Client: What is the target, and where is its site?

Consultant: It is a phage portal protein from Paenibacillus, possibly a single domain of it. The site spans strands, adjoining loops and part of a helix.

Client: The target sequence is: MISEDIKSGMLARLEELEPGYGRYNEQMPGDAQKPAFLVSLVDSTQQKEINRRYRRSMTFAIQFFPDPGSLTQRADCLRMGERLYSQLECVVSDNILYRGSGMKYEVVDEELQFNISFSIRLIHEQETVPSLMETIEQEGHIR

The starting antibody Fv is: VH: QVQLQESGAELVRPGASVKLSCKASGYTFTIYIINWVKQRPGQGLEWIGNIVHYNGKTNYNQKFKDKATLTVDKSSNTAYIQLSSPTSEDSAVYYCTRQDFEYFYWGQGTTLTVSA VL: DIQLTQSPALMSASPGEKVTMTCSASSSVVDIYWYQQKPRSSPKPWIYLTSNLASGVPARFSGSGSGTSYSLTISSMEAEDAATYYCQQQRGATLTFGGGTKLELK

Modelled complex:
Amino acid sequence: MISEDIKSGMLARLEELEPGYGRYNEQMPGDAQKPAFLVSLVDSTQQKEINRRYRRSMTFAIQFFPDPGSLTQRADCLRMGERLYSQLECVVSDNILYRGSGMKYEVVDEELQFNISFSIRLIHEQETVPSLMETIEQEGHIR
Amino acid sequence: QVQLQESGAELVRPGASVKLSCKASGYTFTIYIINWVKQRPGQGLEWIGNIVHYNGKTNYNQKFKDKATLTVDKSSNTAYIQLSSPTSEDSAVYYCTRQDFEYFYWGQGTTLTVSA
Amino acid sequence: DIQLTQSPALMSASPGEKVTMTCSASSSVVDIYWYQQKPRSSPKPWIYLTSNLASGVPARFSGSGSGTSYSLTISSMEAEDAATYYCQQQRGATLTFGGGTKLELK
């Protein structure tokens, strides 16, 4: 699944940024150690283009839970939000680049709520037997 | 601007391992991919493999898996290709190309000559 | 793996002629890249994502195609367009190049 590949790339990037923080995919246990990240798929849309091409747009939420013992939890969240702007411009999974866009964050109740989107082009093959093969194309802006 | 500076031409004896370099500059994205491409004299382009700059993960064309080893030095923004046990069939121009999403930047190429 | 077959392998054109060369894929691809290469020079990005001209490429060039069939067109040949043109595709992390079309000035 492409969404799992992108999520894996984001989780790997978050591990590089903060190796000691918790990282969770879709669900976080009630006893999870903090500080931690929770990454979840918020929205997935698919639009048909010409010639069996499709554009899939996926929005992910990254929640950051600061160290509960920190005296500066809101500032920690604000600093993390700014770091994620720069550090999630690009993620990689299995040597495929994915460009992040549509980034925004807010800090609510001493927790960071960060959103990021990825847009990719797919090709959909038709067969006489039910099977699907996806071809991933990366999009970006190069000048 | 993105620039790729490849190492200079090499003349090696058969069997002497050789390492070619590709230094990237001019663009500071935290993640990019370096592909390596071989072109023998008068021939077309062959993809050797690629490497992710920041974590060193590699993907190889099966034809080159036992010939080429790709590495990176993240601190110097330099990618390397090492060719084991070179033969005359390895005499070629080796290009590095940097993939930034939809676009590929190319180095000037490094000519490798393996003496007969 | 996907194979790219370029046709013709060799062609010539007089100044002002329309030139069309093709790149056929063994199975459907999303997009094709084109490179121009002159002797003793590196390949230069020419067309990316099937139809977008790289920076500095003259407007007389265009790219089109879908599925397994792609083309590069020069609306009016100029002497500087004599070169070898390669198509390329990417599936996942894997790149494949066509064998090239050599375009000569007649």
């Amino acid at each position: 699944m492409i969404s799992e590949d992108i999520k894996s790339g984001m989780l790997a990037r978050l591990e590089e940024l903060e190796p000691g923080y918790g990282r969770y995919n879709e669900q976080m246990p009630g006893d999870a150690q903090k500080p931690a990240f929770l990454v979840s798929l918020v929205d997935s849309t698919q639009q048909k283009e010409i010639n069996r091409r499709y554009r899939r747009s996926m929005t992910f939420a990254i929640q950051f839970f600061p160290d509960p013992g920190s005296l500066t939890q809101r500032a920690d969240c604000l600093r993390m939000g700014e770091r994620l702007y720069s550090q999630l411009e690009c993620v990689v999974s299995d040597n495929i680049l994915y460009r992040g866009s549509g980034m925004k964050y807010e800090v609510v109740d001493e927790e960071l709520q960060f959103n990021i989107s990825f847009s990719i082009r797919l090709i959909h093959e038709q067969e006489t037997v039910p099977s699907l093969m996806e071809t991933i194309e990366q999009e970006g802006h190069i000048r | 601007q993105v620039q790729l500076q490849e190492s200079g031409a090499e003349l090696v004896r058969p069997g002497a391992s050789v390492k070619l370099s590709c230094k990237a500059s001019g663009y500071t994205f935290t993640i990019y991919i370096i592909n390596w491409v071989k072109q023998r004299p008068g021939q077309g382009l062959e993809w050797i493999g690629n490497i992710v700059h920041y974590n060193g993960k590699t993907n190889y064309n099966q034809k080159f898996k036992d010939k080429a080893t790709l590495t990176v030095d993240k601190s110097s923004n330099t990618a390397y290709i090492q060719l084991s046990s070179p033969t005359s069939e390895d005499s070629a121009v080796y290009y590095c190309t940097r993939q930034d999403f939809e676009y590929f930047y190319w180095g000037q190429g490094t000519t490798l000559t393996v003496s007969a | 793996d996907i194979q790219l077959t370029q046709s013709p392998a060799l062609m010539s054109a007089s100044p002002g002629e329309k030139v069309t060369m093709t790149c056929s894929a063994s199975s459907s691809v999303v997009d094709i890249y084109w490179y121009q290469q002159k002797p003793r020079s590196s390949p230069k990005p020419w067309i990316y994502l099937t139809s977008n001209l790289a920076s500095g490429v003259p407007a007389r060039f265009s790219g089109s195609g879908s599925g397994t069939s792609y083309s590069l067109t020069i609306s009016s040949m100029e002497a500087e367009d004599a070169a070898t043109y390669y198509c390329q595709q990417q599936r996942g992390a894997t790149l494949t190049f066509g064998g090239g079309t050599k375009l000569e000035l007649k």

Consultant: Numbering is sequential along each chain. Binder residues carry VH or VL, and unlabelled residues are the target's. All structures and binding effects here are predictions, not experimental findings.

Client: What do VH p.Val52Leu, p.Lys57Gln and p.Phe101Trp do together?

Consultant: Computed binding goes down sharply, and the starting design stays. VH Val52 lies against Val92 and Asn95, VH Lys57 pairs with Asp94, and VH Phe101 nestles among Cys90, Leu97, Tyr98 and Arg99. The mutant has no reliable placement, so crowding and the lost charge are only suspects.

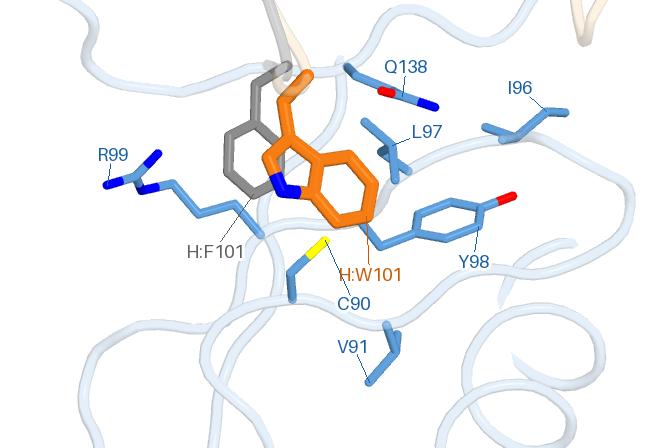
VH p.Phe101Trp overlaid on the earlier pose near Cys90, Leu97 and Arg99, with the old side chain gray, the new orange and target residues blue. Throughout, dashed lines are the polar contacts of just the one model drawn; a bond that most other predictions lack is treated as absent in the text.

Client: And VH p.Asn50Pro with p.Tyr54Gly?

Consultant: The predicted effect is strongly negative. VH Pro50 touches Asn95 but cannot make the asparagine's hydrogen bond, and VH Gly54 gives up the tyrosine's contact with Glu16 and Val92. The salt bridge from VH Lys74 to Glu16 also disappears. Either substitution could additionally disturb the CDR-H2 backbone.

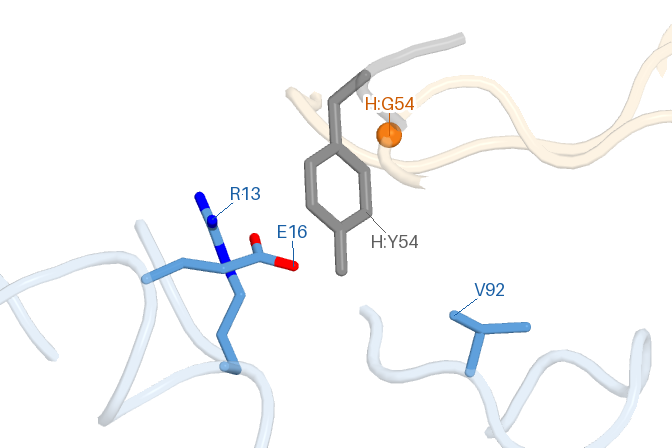
VH p.Tyr54Gly beside Arg13, Glu16 and Val92.

Client: How about VH p.Tyr54Val with VL p.Val30Leu?

Consultant: This pair is predicted to improve binding and becomes the best design so far. The pose shifts, and VL Leu30 keeps the backbone hydrogen bond to Arg53 and the contacts with Arg121 and Ile123, though not Glu137. VH Val54 makes no lasting contact, and the VH Lys74 bridge goes again. These losses don't explain the gain, but suggest that the tyrosine and the bridge are dispensable.

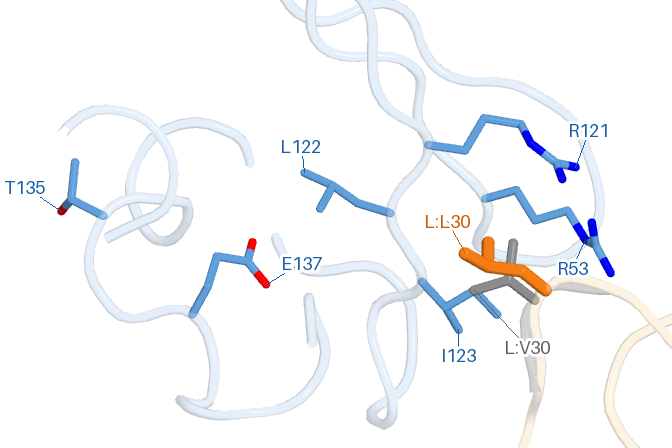
VL p.Val30Leu among Arg53, Arg121, Ile123 and Glu137.

Client: What about VH p.Ile31Tyr and p.Phe101Asp with VL p.Asp31Glu?

Consultant: The mutant underperforms badly in silico, with no dependable pose. VH Ile31 and VH Phe101 normally cover the largely hydrophobic patch around Cys90, Val92 and Leu97, where extra bulk or a buried charge could be costly. VL Glu31 keeps the charge that pairs with Arg121, but lengthens its reach.

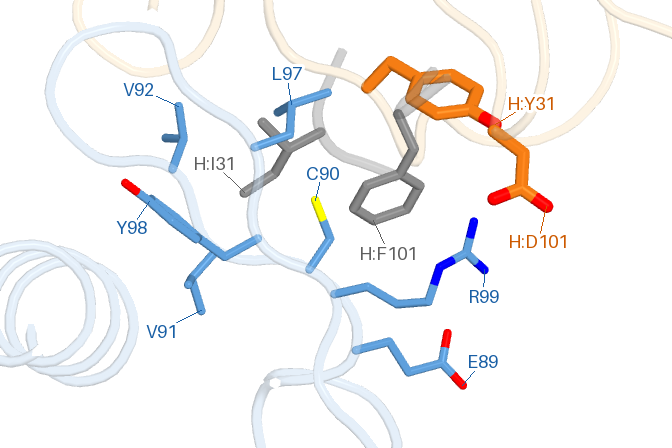
VH p.Ile31Tyr and p.Phe101Asp overlaid on the earlier pose near Cys90, Val92 and Leu97.

Client: Suppose we take VH p.Thr58Glu and p.Phe101Gly with VL p.Asp31Val?

Consultant: Computed binding falls steeply, and the placement is uncertain. VH Thr58 only grazes Asn95, so likelier causes are removing the ring that covers Leu97 and the acid that pairs with Arg121.

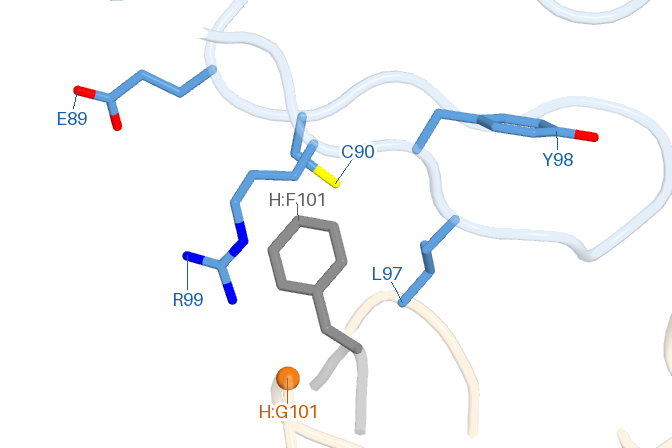
VH p.Phe101Gly overlaid on the earlier pose near Cys90, Leu97 and Arg99.

Client: And VH p.Ile31Asp, p.Thr58Tyr and p.Gln99Tyr?

Consultant: They are predicted to impair binding severely. No trustworthy pose emerges, but aspartate seems a poor substitute for VH Ile31 against Cys90, Val91 and Val92. VH Thr58 and VH Gln99 merely brush Asn95 and Leu97, and tyrosines may not fit there.

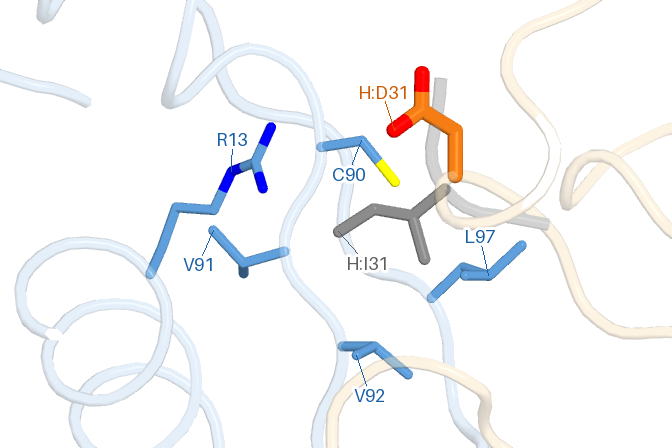
VH p.Ile31Asp overlaid on the earlier pose near Cys90, Val91 and Val92.

Client: What happens with VL p.Asp31Asn and p.Gly92Asn?

Consultant: The predicted effect is negative. Neutral VL Asn31 loses the salt bridge to Arg121, plausibly a real cost since the charge goes while the size remains. However, the pose also moves, and VL Asn92 loses the glycine's faint touch on Ile96.

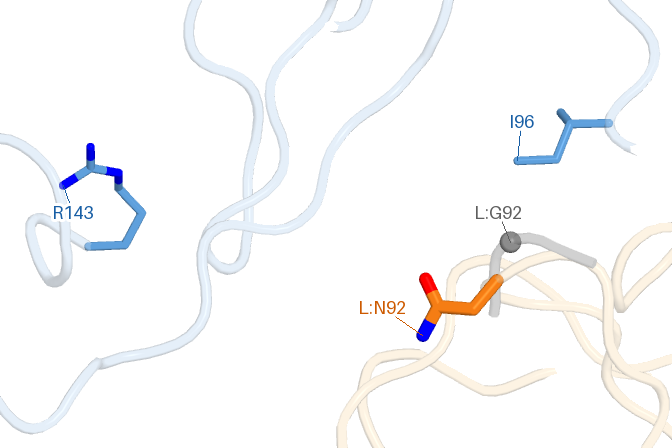
VL p.Gly92Asn with Ile96 and Arg143.

Client: What of VH p.Phe29Asn, p.Thr30Asp and p.Ile33Leu, in CDR-H1?

Consultant: This mutant outperforms in silico, so all three substitutions carry forward. In the preceding design, VH positions 29 and 30 have no stable contact. VH Asp30 now forms a salt bridge with Arg13 on the helix, the likeliest source of the gain. VH Asn29 stays uninvolved, and VH Leu33 meets Asn95 and Leu97 as isoleucine does.

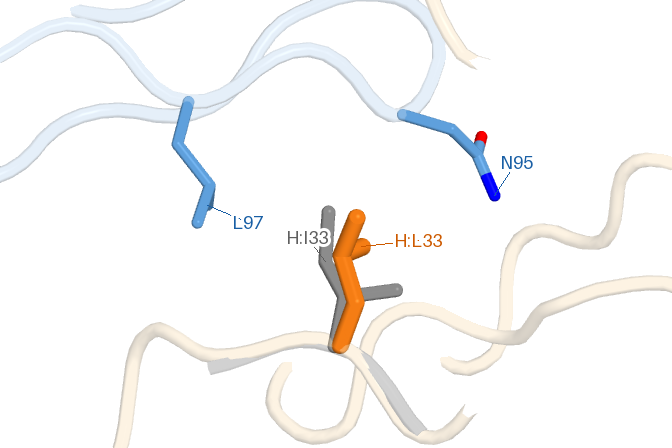
VH p.Ile33Leu beside Asn95 and Leu97, with the old binder overlaid on the new pose.

Client: And VH p.Ile31Leu and p.Asp100Phe with VL p.Ser28His?

Consultant: Computed binding is essentially unchanged, and the substitutions are not kept. VH Leu31 retains Arg13, Cys90 and Val92 but loses Val91. VH Phe100 reaches Cys90, whereas the aspartate skims Leu97, and VL His28 meets Ile123 like the serine. VH Asp30 comes near the like-charged Glu16, so gains and costs may cancel.

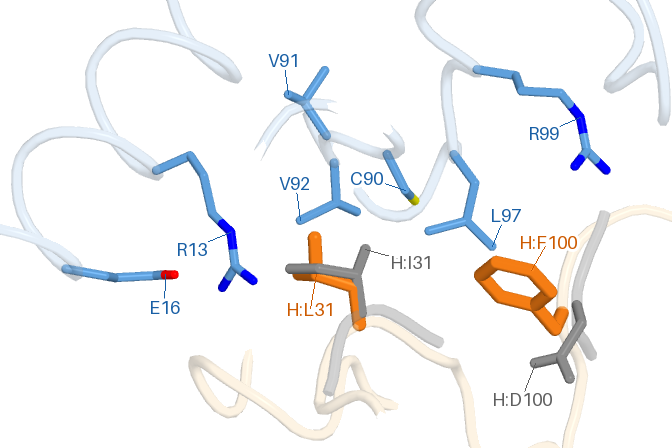
VH p.Ile31Leu and p.Asp100Phe near Arg13, Cys90, Val92 and Leu97.

Client: How does VH p.Asn59Trp with VL p.Arg91Tyr fare?

Consultant: The predicted effect is neutral, leaving the best design so far in place. In a shifted pose, VH Trp59 extends its contact from Asn95 to Asp94. VL Tyr91 forfeits the arginine's salt bridges to Glu125 and Glu137, and VH Lys57 loses its bridge to Asp94. Those charge pairs may contribute little, or the tryptophan may compensate.

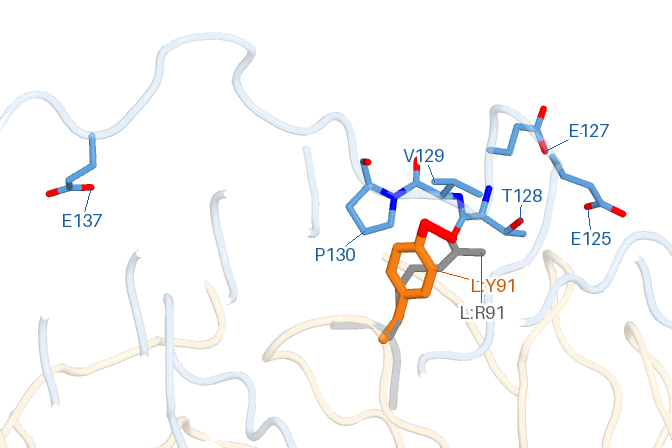
VL p.Arg91Tyr with Glu125 and Glu137.

Client: What about VH p.Asp100Trp with VL p.Arg91Tyr and p.Ala93Asn?

Consultant: Computed binding goes up, making this the best design so far. The pose shifts, VH Trp100 rests on Ile142, and VL Tyr91 trades its salt bridges for contact with Thr135. VL Asn93 keeps the alanine's contact with Asn95, adds Ile96 and hydrogen-bonds to the Asp94 backbone, while VH Lys57 again lets go of Asp94. New packing and hydrogen bonding apparently outweigh the lost charge pairs, though no single substitution can be credited.

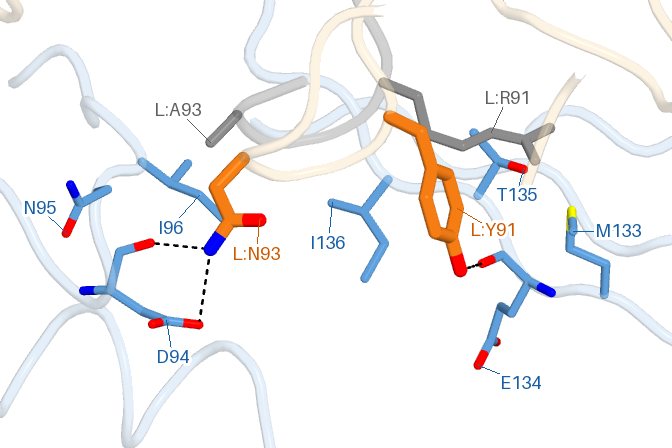
VL p.Arg91Tyr and p.Ala93Asn near Asp94, Asn95, Ile96 and Thr135.

Client: And VL p.Tyr48Lys, p.Gly92Asn and p.Asn93Leu?

Consultant: The combination is predicted to impair binding. VL Leu93 touches only Ile96, and its side chain cannot hydrogen-bond to Asp94. VL Lys48 loses a marginal contact with Arg143, which VL Asn92 now brushes instead of Ile96. VH Lys57 regains its salt bridge and VL Tyr91 bonds to the Ile123 backbone, yet these apparently fail to compensate.

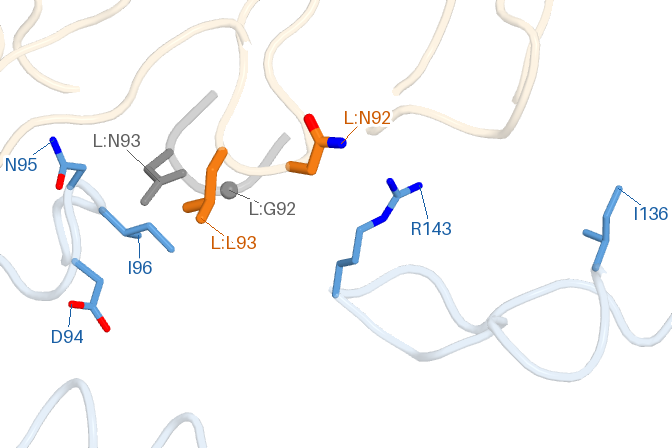
VL p.Asn93Leu and p.Gly92Asn near Asp94, Ile96 and Arg143.

Client: What do VH p.Ile31Tyr, p.Val52His and p.Thr58Gln give?

Consultant: A large drop in computed binding, without a credible pose. VH Ile31 and VH Val52 both sit against Val92, where rings may be too bulky. VH Thr58 is peripheral, but its substitution cannot be excluded as a cause.

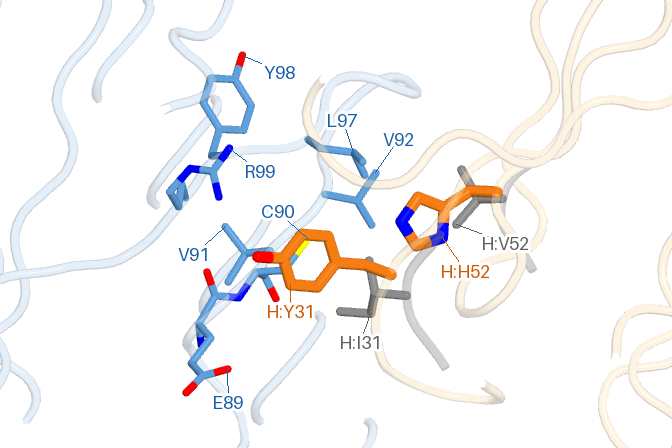
VH p.Ile31Tyr and p.Val52His overlaid on the earlier pose near Cys90, Val91 and Val92.

Client: How about VH p.Phe101Trp with VL p.Tyr48Val?

Consultant: The mutant underperforms in silico. VH Trp101 holds Cys90, Leu97, Tyr98 and Arg99 but loses Gln138, and VL Val48 no longer grazes Arg143. The larger ring can evidently be accommodated, but may fit less well.

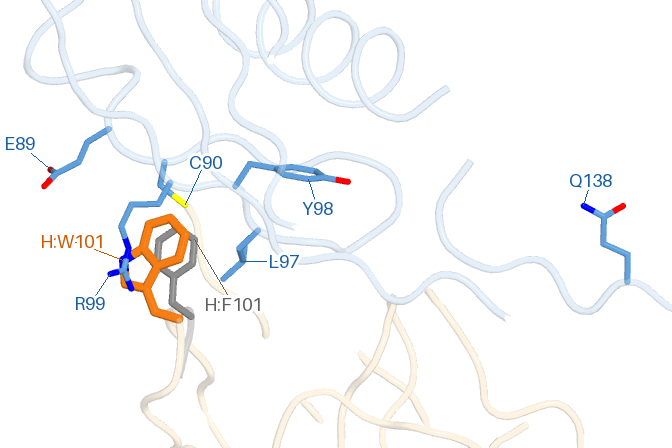
VH p.Phe101Trp among Cys90, Leu97, Arg99 and Gln138.

Client: And VH p.Val52Tyr, p.Val54His and p.Phe101Trp?

Consultant: The predicted effect is heavily negative, and the placement is unresolved. The valines normally touch Val92 and Asn95 (VH Val52) and Glu16 (VH Val54). Since VH Trp101 permits a pose in the previous mutant, suspicion falls on CDR-H2, especially VH position 52, where every mutant with a larger residue loses its pose.

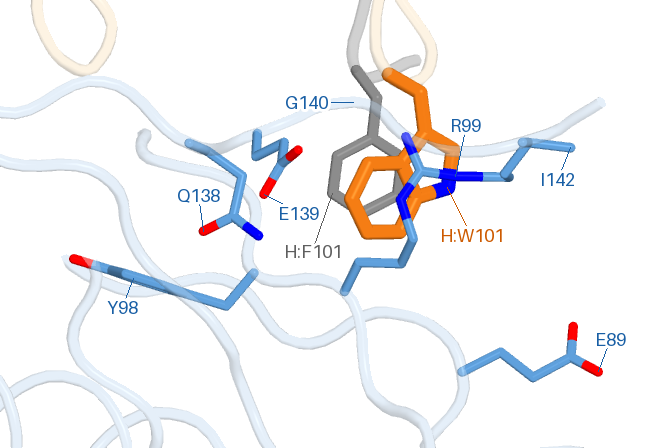
VH p.Phe101Trp overlaid on the earlier pose near Tyr98, Arg99 and Gln138.

Client: Which design is best overall?

Consultant: The one carrying VH p.Phe29Asn, p.Thr30Asp, p.Ile33Leu, p.Tyr54Val and p.Asp100Trp with VL p.Val30Leu, p.Arg91Tyr and p.Ala93Asn. It far outperforms the start in silico, with a confidently modelled interface.

Its sequence is: VH: QVQLQESGAELVRPGASVKLSCKASGYTNDIYLINWVKQRPGQGLEWIGNIVHVNGKTNYNQKFKDKATLTVDKSSNTAYIQLSSPTSEDSAVYYCTRQWFEYFYWGQGTTLTVSA VL: DIQLTQSPALMSASPGEKVTMTCSASSSVLDIYWYQQKPRSSPKPWIYLTSNLASGVPARFSGSGSGTSYSLTISSMEAEDAATYYCQQQYGNTLTFGGGTKLELK

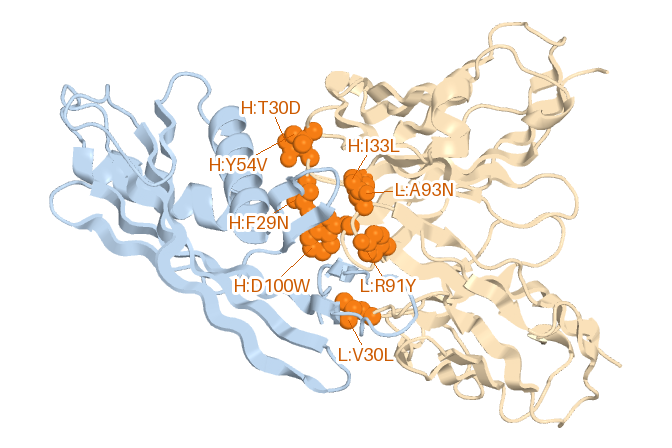
The final complex, with the target pale blue, the binder pale orange and side chains differing from the start as orange spheres.

Client: So what does this target want from a binder?

Consultant: The predictions favor a hydrophobic centre over Cys90, Val92 and Leu97, with phenylalanine at VH 101 and compact aliphatic residues at VH 31, 33 and 52. They favor acids facing the arginines: VH Asp30 for Arg13, VH Glu102 for Arg99 and VL Asp31 for Arg121. The Asp94–Asn95 loop suits hydrogen-bonding asparagines at VH 50 and VL 93. Further out, VH Trp100, VL Tyr91 and VL Leu30 cover Ile142, Thr135 and Ile123.

Although the evidence comes from combined substitutions, the predictions argue against rings at VH 31 or 52, acids at VH 31 or 101, losing the VH 101 ring, proline at VH 50, asparagine at VL 92 and neutralizing VL Asp31.